Engineer: The target is a DUF3013 family protein from Lactobacillaceae, possibly a single domain of it: MKFDLLDFLKLGLSKLDFDGQLELSWNKEQHTFTIEITFVMEKKARALFLDMTGETSPKPAITFVDAILLYDRVFFDPRRVQDDYLVCLPFDGQKGWELAKGEALLTYLQILLDNSQSDLIEFLNSSDSSKITLFELEWSAEEFSRILAEKRQVQDKDYWLAYPKL

The starting design is a nanobody: QVQLVESGGGLVQAGGSLRLSCAASGFTFDNYFVAWYRQAPGKEREWVAAINSDGSVTRYADSVKGRFTISRDNAKNTVYLQMNSLKPEDTAVYYCNVEDLDGYDVDEDYWGQGTQVTVSA

Predicted starting complex, target first:
């Protein structure tokens, strides 16, 4: 069988090094893919030595969610919802994506995940409540473009990850 | 510079036909999604039809299916909207909208200035 865009995303996301959860969804009606990113961090409160009562405290867990939308603009206009996503990336409804763009996404997503885990740890370890900021990923178009350009130098530009046939 | 120019609008009686054109200059359509939108006075802009980069996939709003046909000629850097069986409710300014398939988010898409279509009863 042919190796299409869905196959590429399933395999590539499963290989990323990430302590949280990555979930891929395909909306066949809207012709979209969603990559949902869930960070789960245990707040390592100095667990406080509860030896006197014998009770162990449950470790608090904090979750943050972000997502990447891939869309076929013929079927879906992301303008109303794009603020709900880290980024919205178009694909062609027949040809899908260049392999280089798929490789660039996976490469850049690994970088974002690595950096965000460090940032999240710092956020959770802060004791200063006056520094209340929302934790969220930040997409850099410039960094993605640079990585894409690198992948285009080494990948077969004629290899495409087609949209799955229904 | 990068420009989109719609043309082909005008006044036509109900049941008539018009063909709109959207021509690009400063860039080529080869890697672009293209859509037609329309906006009637006092209403929000609404999507009408869309076509992928090579024309192999097209889609239409329910209100225009069977009457309108979108097509493209990438050699002429032009997209067309053939409008048949026109109705007074088709009266609007028609815009073409393009999006680079290498882009991200729609903030960097392009719009034309629009062409008026008026359908009299």
């Amino acid at each position: 069988m042919k190796f299409d865009l869905l196959d590429f995303l399933k395999l590539g996301l499963s290989k990323l090094d990430f302590d949280g959860q990555l979930e891929l969804s395909w909306n066949k009606e809207q012709h979209t893919f969603t990559i949902e990113i869930t960070f789960v961090m245990e707040k390592k409160a100095r667990a406080l030595f509860l030896d006197m009562t014998g009770e162990t405290s449950p470790k608090p867990a904090i979750t943050f969610v972000d997502a990447i939308l891939l869309y076929d603009r013929v079927f879906f206009d992301p303008r109303r919802v794009q603020d709900d996503y880290l980024v919205c990336l178009p694909f062609d409804g027949q040809k899908g994506w260049e392999l280089a763009k798929g490789e660039a996404l996976l490469t850049y997503l690994q970088i974002l995940l690595d950096n965000s885990q460090s940032d999240l740890i710092e956020f959770l370890n802060s004791s200063d409540s006056s520094k209340i900021t929302l934790f969220e990923l930040e997409w850099s178009a410039e960094e993605f473009s640079r990585i894409l350009a690198e992948k285009r130098q080494v990948q077969d530009k004629d290899y495409w990850l087609a949209y799955p046939k229904l | 510079q990068v420009q989109l120019v719609e043309s082909g609008g005008g006044l036509v009686q109900a049941g008539g036909s018009l063909r709109l054109s959207c021509a690009a200059s400063g860039f080529t359509f080869d890697n672009y999604f293209v859509a037609w939108y329309r906006q009637a006075p006092g209403k929000e802009r609404e999507w009408v039809a869309a076509i992928n980069s090579d024309g192999s996939v097209t889609r239409y709003a329910d209100s225009v299916k069977g009457r309108f046909t979108i097509s493209r000629d990438n050699a002429k850097n032009t997209v067309y909207l053939q409008m048949n069986s026109l109705k007074p409710e088709d009266t609007a300014v028609y815009y073409c909208n393009v999006e680079d398939l290498d882009g991200y988010d729609v903030d960097e898409d392009y719009w034309g200035q629009g062409t008026q279509v008026t359908v009299s009863a």

How does it sit?

Analyst: All structures and binding effects here are inferred by computation, not observed. Numbering runs sequentially along each chain, with no antibody scheme. The binder's CDR1 and CDR2 lie against the target loop carrying R73, V74 and F75, and CDR2 also reaches target D92. CDR3 stretches across the target strand around C88 and L89 to helix residues A141 and R152. Binder Y37, N97 and D109 make polar contacts with target R79.

Engineer: Take F33V first. The binder's F33, in CDR1, rests against target R73 and V74.

Analyst: This design is expected to be a weaker binder than the start, which remains the incumbent. Its placement is uncertain, so new contacts can't be read. Valine is probably too short to cover the surface that the ring covers.

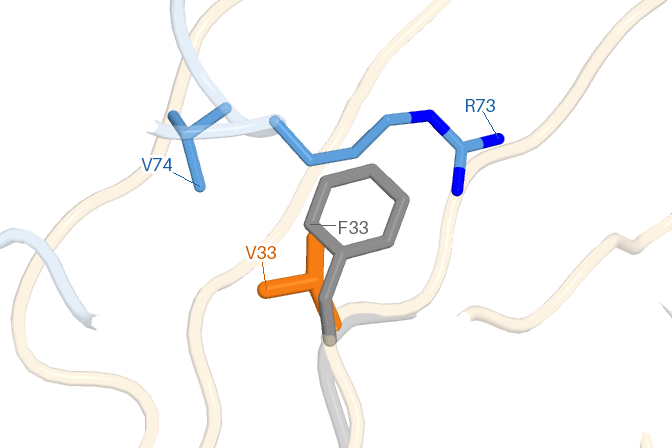
F33V beside target R73 and V74, with the old side chain gray, the new one orange and target residues blue. Dashes in these pictures mark polar contacts in a single prediction; the text follows the consensus of the predictions, so the two can differ.

Engineer: What about Y104I in CDR3? The tyrosine touches target L89 and A141.

Analyst: Predicted binding is about unchanged, and the incumbent stays. Isoleucine keeps A141 and trades L89 for target F144. This hydrophobic patch apparently doesn't require an aromatic ring.

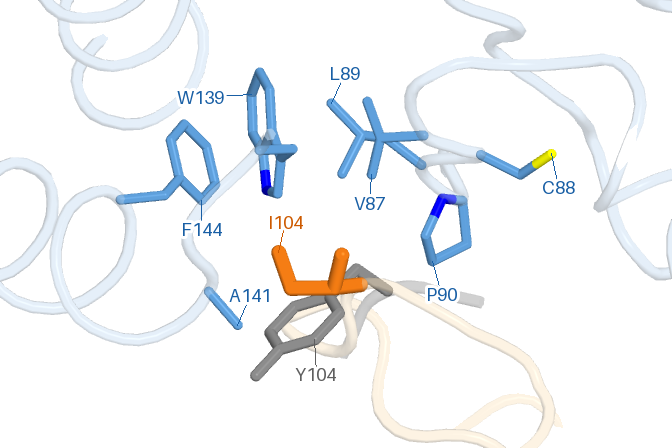
Y104I with target L89, A141 and F144.

Engineer: In CDR2, R59 lies along target V74 and F75 and hydrogen-bonds to their backbone. How does R59V fare?

Analyst: A much weaker binder is expected, with no reliable docking. Valine has neither arginine's reach nor its side-chain hydrogen-bond donors, which may be what holds this loop.

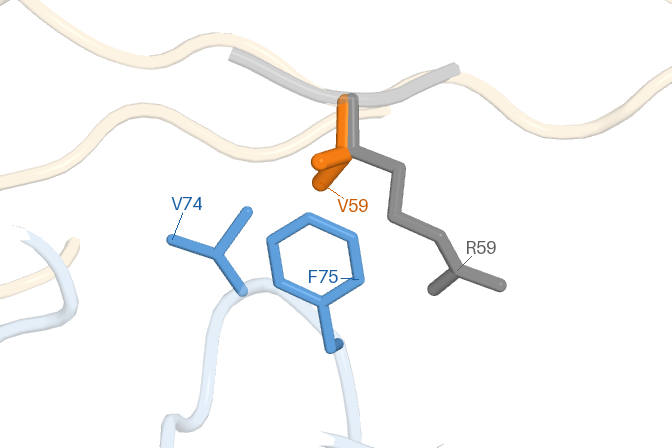
R59V laid onto the earlier pose, near target V74 and F75.

Engineer: N52, also in CDR2, hydrogen-bonds to target D92. And N52V?

Analyst: It is expected to be a far weaker binder, and the prediction doesn't settle on a position for it. A nonpolar side chain would likely leave the target's carboxylate short of a partner.

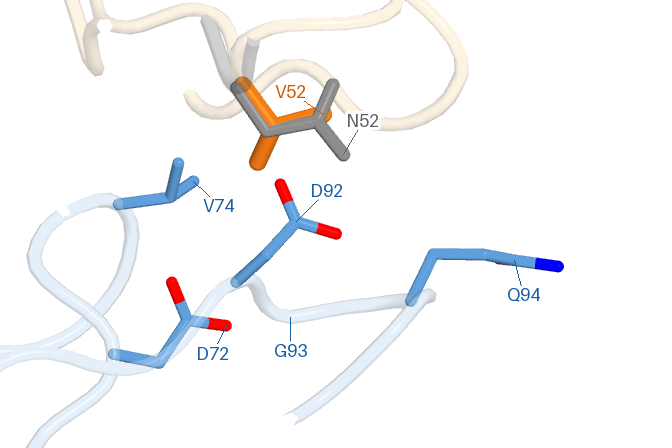
N52V overlaid on the earlier pose, with target D92, G93 and Q94.

Engineer: The binder's A50 touches target V74 from CDR2. What does A50Y do?

Analyst: Expect a much weaker binder, again without a trustworthy arrangement. Alanine already reaches V74, so there is probably no room for a tyrosine ring.

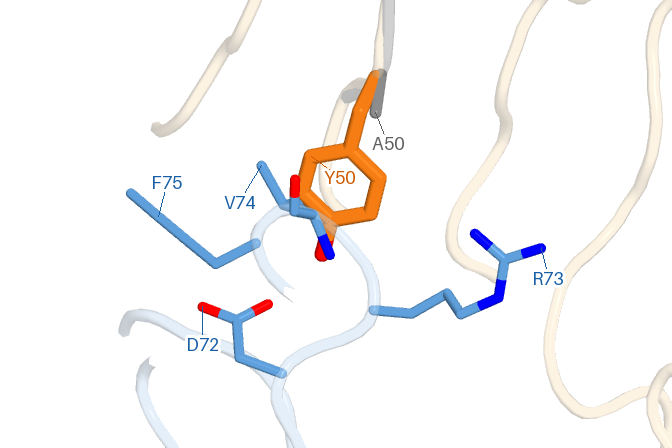
A50Y superposed on the earlier pose, beside target R73, V74 and F75.

Engineer: Now F33Y together with L101A. F33 covers target R73 and V74. The binder's L101, in CDR3, leans on target D92, and its backbone hydrogen-bonds to target K101.

Analyst: The pair is expected to make a far weaker binder, with its docking unresolved. The added hydroxyl might crowd the interface, or the shortened leucine might leave a gap. This design can't separate the two.

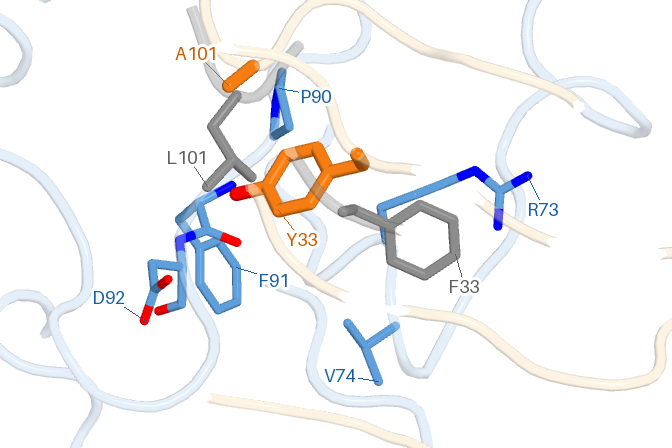
F33Y and L101A with target R73, V74, P90, F91 and D92.

Engineer: The binder's D102, in CDR3, forms a salt bridge with target R152 but sits near the like charge of target E98. What comes of D102P?

Analyst: This one is expected to be a much weaker binder, and it can't be placed with confidence. Proline removes the repulsion but also the salt bridge, which may matter more. Its ring could also distort the loop.

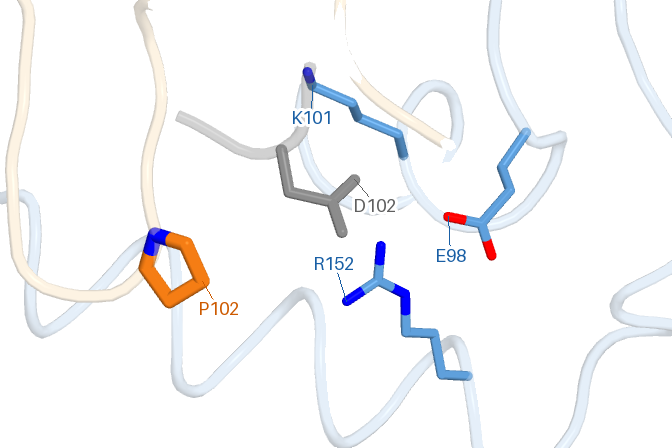
D102P laid onto the earlier pose, with target E98, K101 and R152.

Engineer: How about N52K with G103M? N52 bonds to target D92, while G103 in CDR3 only grazes target L89, P90 and K101.

Analyst: A far weaker binder is expected, and no dependable complex emerges. Lysine complements D92 in charge but may be too long, and methionine may not fit where glycine sits. Either or both could be responsible.

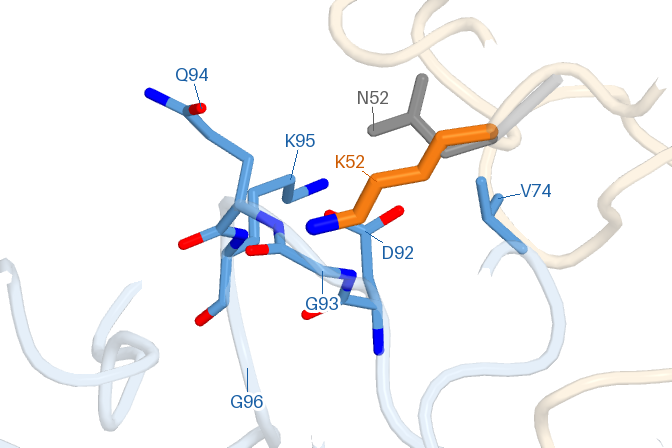
N52K overlaid on the earlier pose, near target D92, Q94 and K95.

Engineer: Consider R59M, replacing the arginine that lies on target V74 and F75 and bonds to their backbone.

Analyst: It is expected to be a much weaker binder, with an uncertain placement. Methionine restores much of the length that valine lacks, so the missing hydrogen bonds or charge look like the shared problem.

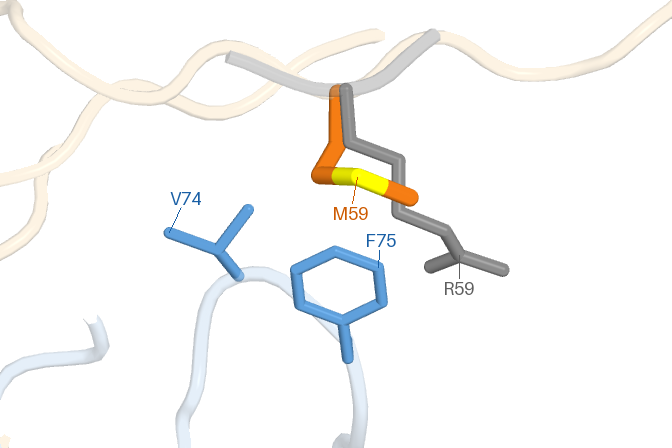
R59M superposed on the earlier pose, by target V74 and F75.

Engineer: And L101T alone? The leucine's side chain meets target D92, and its backbone meets target K101.

Analyst: The expectation is a weaker binder, so the start is still the incumbent. The docking is too doubtful to give contacts. Threonine is shorter, more polar and branched next to the backbone, and may fill the space poorly.

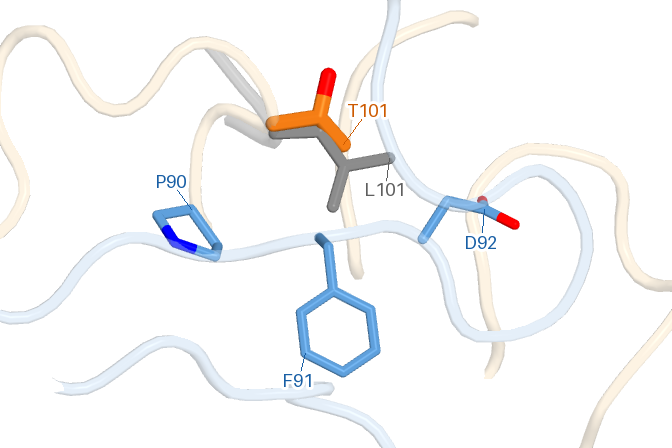
L101T with target P90, F91 and D92.

Engineer: Next is G103A with Y104V. The glycine brushes target L89, P90 and K101, and the tyrosine sits on L89 and A141.

Analyst: This design is expected to be a much stronger binder and becomes the incumbent, carrying both replacements forward. A103 lightly touches L89 and P90, while V104 nestles against target A141 and F144. Elsewhere, binder F33 gains target P90, binder L101 gains target F91, and binder S56 hydrogen-bonds to target Q94. Isoleucine at 104 reaches the same residues without a predicted gain, so those contacts alone don't explain it. Alanine may steady the loop while the compact valine lets it seat closer, but neither replacement can be credited separately.

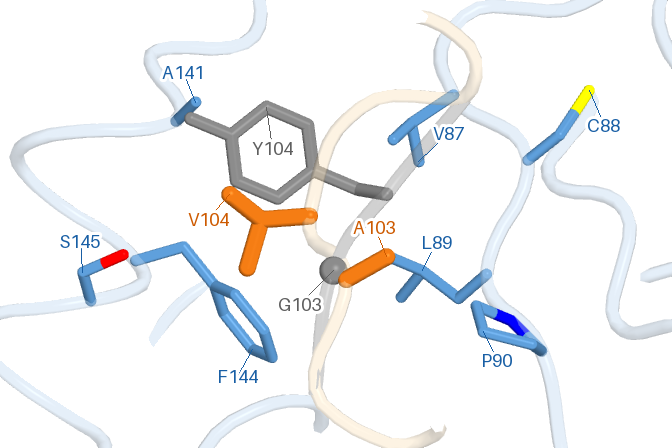
G103A and Y104V with target L89, P90, A141 and F144.

Engineer: On that incumbent, what does D102F do? The aspartate still pairs with target R152, close to target E98.

Analyst: It is expected to be a far weaker binder and isn't kept. Phenylalanine contacts target W160, and the backbone of binder A103 bonds to target K101, but the salt bridge goes, as does binder Y37's bond to target R79. Taken with proline, this suggests that the negative charge is worth keeping despite E98.

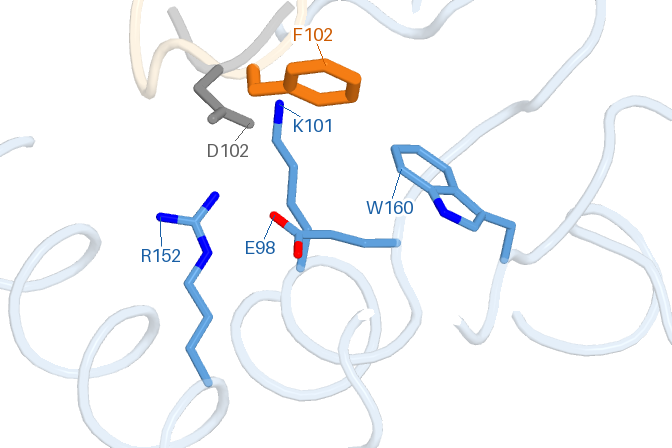
D102F among target E98, K101, R152 and W160.

Engineer: The binder's L101 now touches target F91, D92 and W160, and keeps its backbone bond to target K101. What about L101I?

Analyst: That is expected to be a weaker binder. The backbone bond survives, but the side-chain contacts vanish, and binder V106 loses target R79. Isoleucine, like threonine, branches next to the backbone, so leucine's shape seems to matter beyond its hydrophobicity.

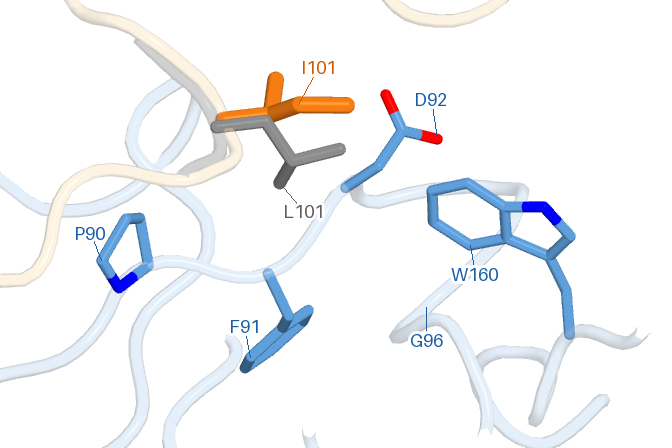
L101I near target F91, D92 and W160.

Engineer: In CDR2, S53 hydrogen-bonds to target D92. How does S53T compare?

Analyst: A stronger binder is expected, and it takes over as the incumbent. T53 bonds to D92 through both side chain and backbone. The extra methyl may hold the turn in a shape that suits the carboxylate. That apparently outweighs losing binder E44's salt bridge with target R80 and binder V106's contact with target R79.

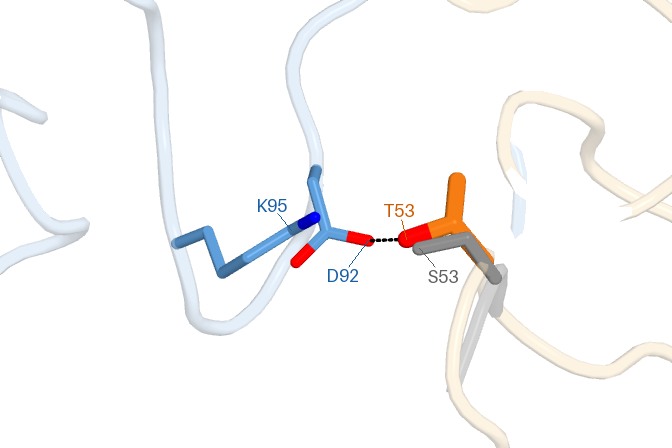
S53T with target D92 and K95.

Engineer: E99 in CDR3 hydrogen-bonds to target Y71, lies against Y71 and R73, and forms a salt bridge with R73. What happens with E99H?

Analyst: This is expected to be a stronger binder, so H99 joins the incumbent. Histidine gives up the salt bridge but keeps the hydrogen bond and the packing, and adds target P90. Binder D102 gains a salt bridge with target K101, and binder F33 and S56 settle against target V74 and Q94 respectively, though binder Y37 loses its bond to target D77. A flat, polar ring may fill this site better than a carboxylate does.

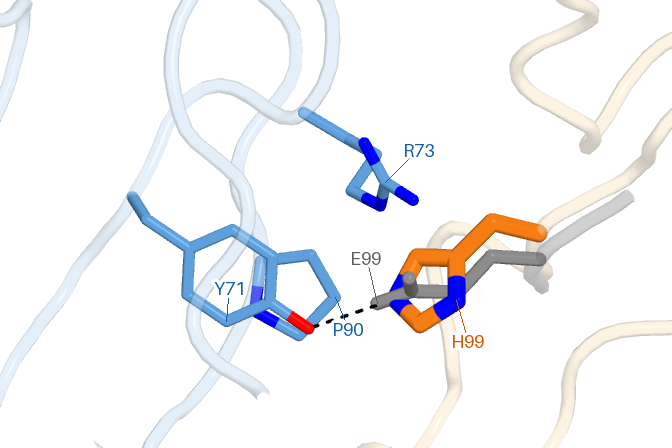
E99H with target Y71, R73 and P90.

Engineer: R59 still lies along target V74 and F75, now bonding to the backbone of F75. And R59Y?

Analyst: Expect a much weaker binder, with no clear docking. Tyrosine can donate a hydrogen bond, but its rigid, uncharged ring probably can't reproduce arginine's fit. The incumbent stands.

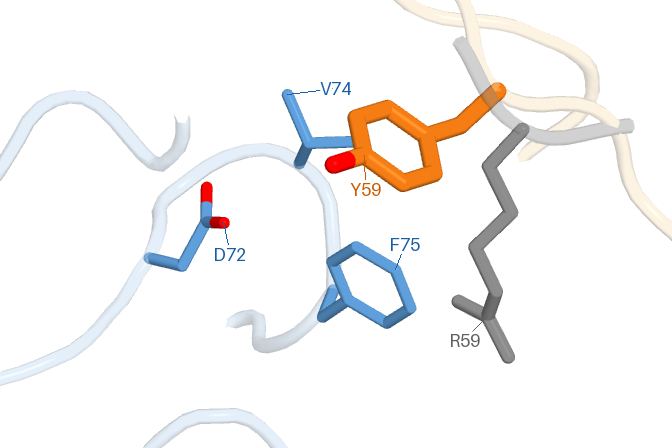
R59Y laid onto the earlier pose, with target D72, V74 and F75.

Engineer: The binder's D109, in CDR3, has salt bridges with target R73 and R79. What does D109Y bring?

Analyst: Expected binding is much the same, and the replacement isn't adopted. Tyrosine lies against both arginines and hydrogen-bonds to R73, plausibly offsetting the lost charge. Nearby contacts shuffle: binder V106 gains target Y71 and binder D107 gains target R79 and Q82, while H99 and V104 lose some packing.

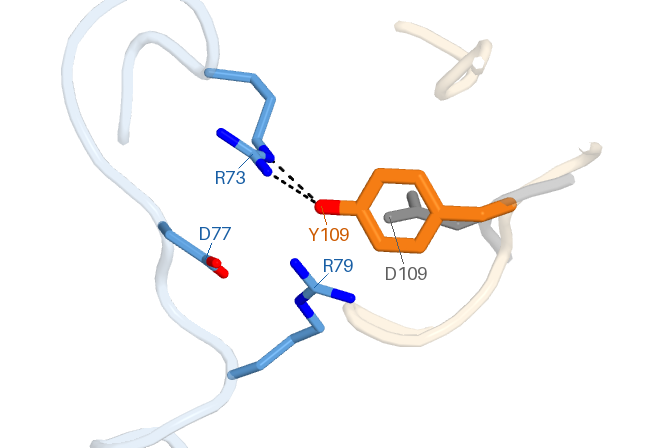
D109Y with target R73, D77 and R79.

Engineer: The binder's S56 in CDR2 rests on target Q94. How does S56D fare?

Analyst: It is expected to bind about as well as the incumbent, which stays. Aspartate keeps Q94 but brings a like charge near target D92. Binder D54 gains a salt bridge with target K95, while H99 loses its packing with target Y71 and V104 loses target F144. The gains and losses may cancel.

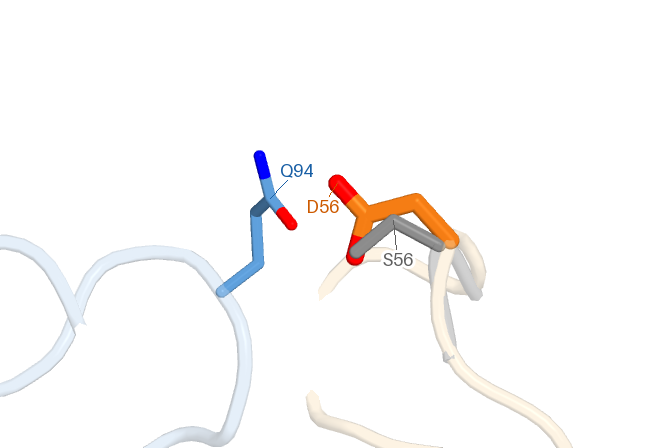
S56D beside target Q94.

Engineer: Which design comes out best overall?

Analyst: The one carrying S53T, E99H, G103A and Y104V. It is expected to be a much stronger binder than the start, and its interface is predicted with confidence: QVQLVESGGGLVQAGGSLRLSCAASGFTFDNYFVAWYRQAPGKEREWVAAINTDGSVTRYADSVKGRFTISRDNAKNTVYLQMNSLKPEDTAVYYCNVHDLDAVDVDEDYWGQGTQVTVSA

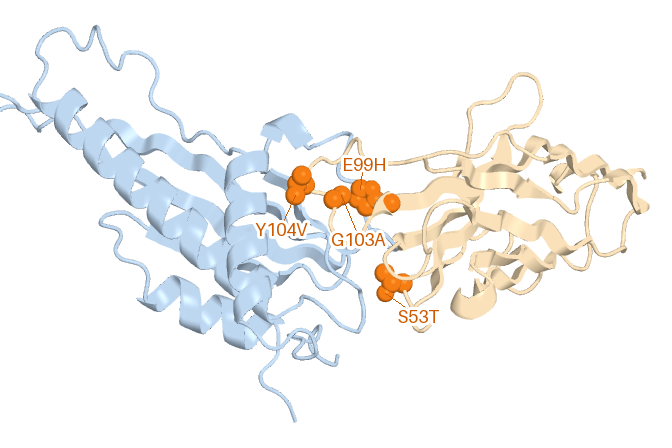
The whole final complex, with the target pale blue, the binder pale orange and the side chains that differ from the start as orange spheres.

Engineer: What does this target want from a binder?

Analyst: Along the target's R73 to F75 loop, the predictions favor phenylalanine at binder position 33, a small residue at 50 and arginine at 59. Around target D92, they favor compact hydrogen-bond donors, N52 and T53.

In CDR3, they favor histidine at 99 against target Y71, R73 and P90, leucine at 101 against target F91 and W160, and aspartate at 102 between target K101 and R152. Alanine at 103 and valine at 104 are favored as a pair, with the valine on target A141 and F144. Binder positions 56 and 109 look more tolerant, accepting aspartate and tyrosine respectively.

The predictions argue against shrinking F33, enlarging A50, making N52 nonpolar, replacing R59, putting threonine or isoleucine at 101, or giving up the charge at 102.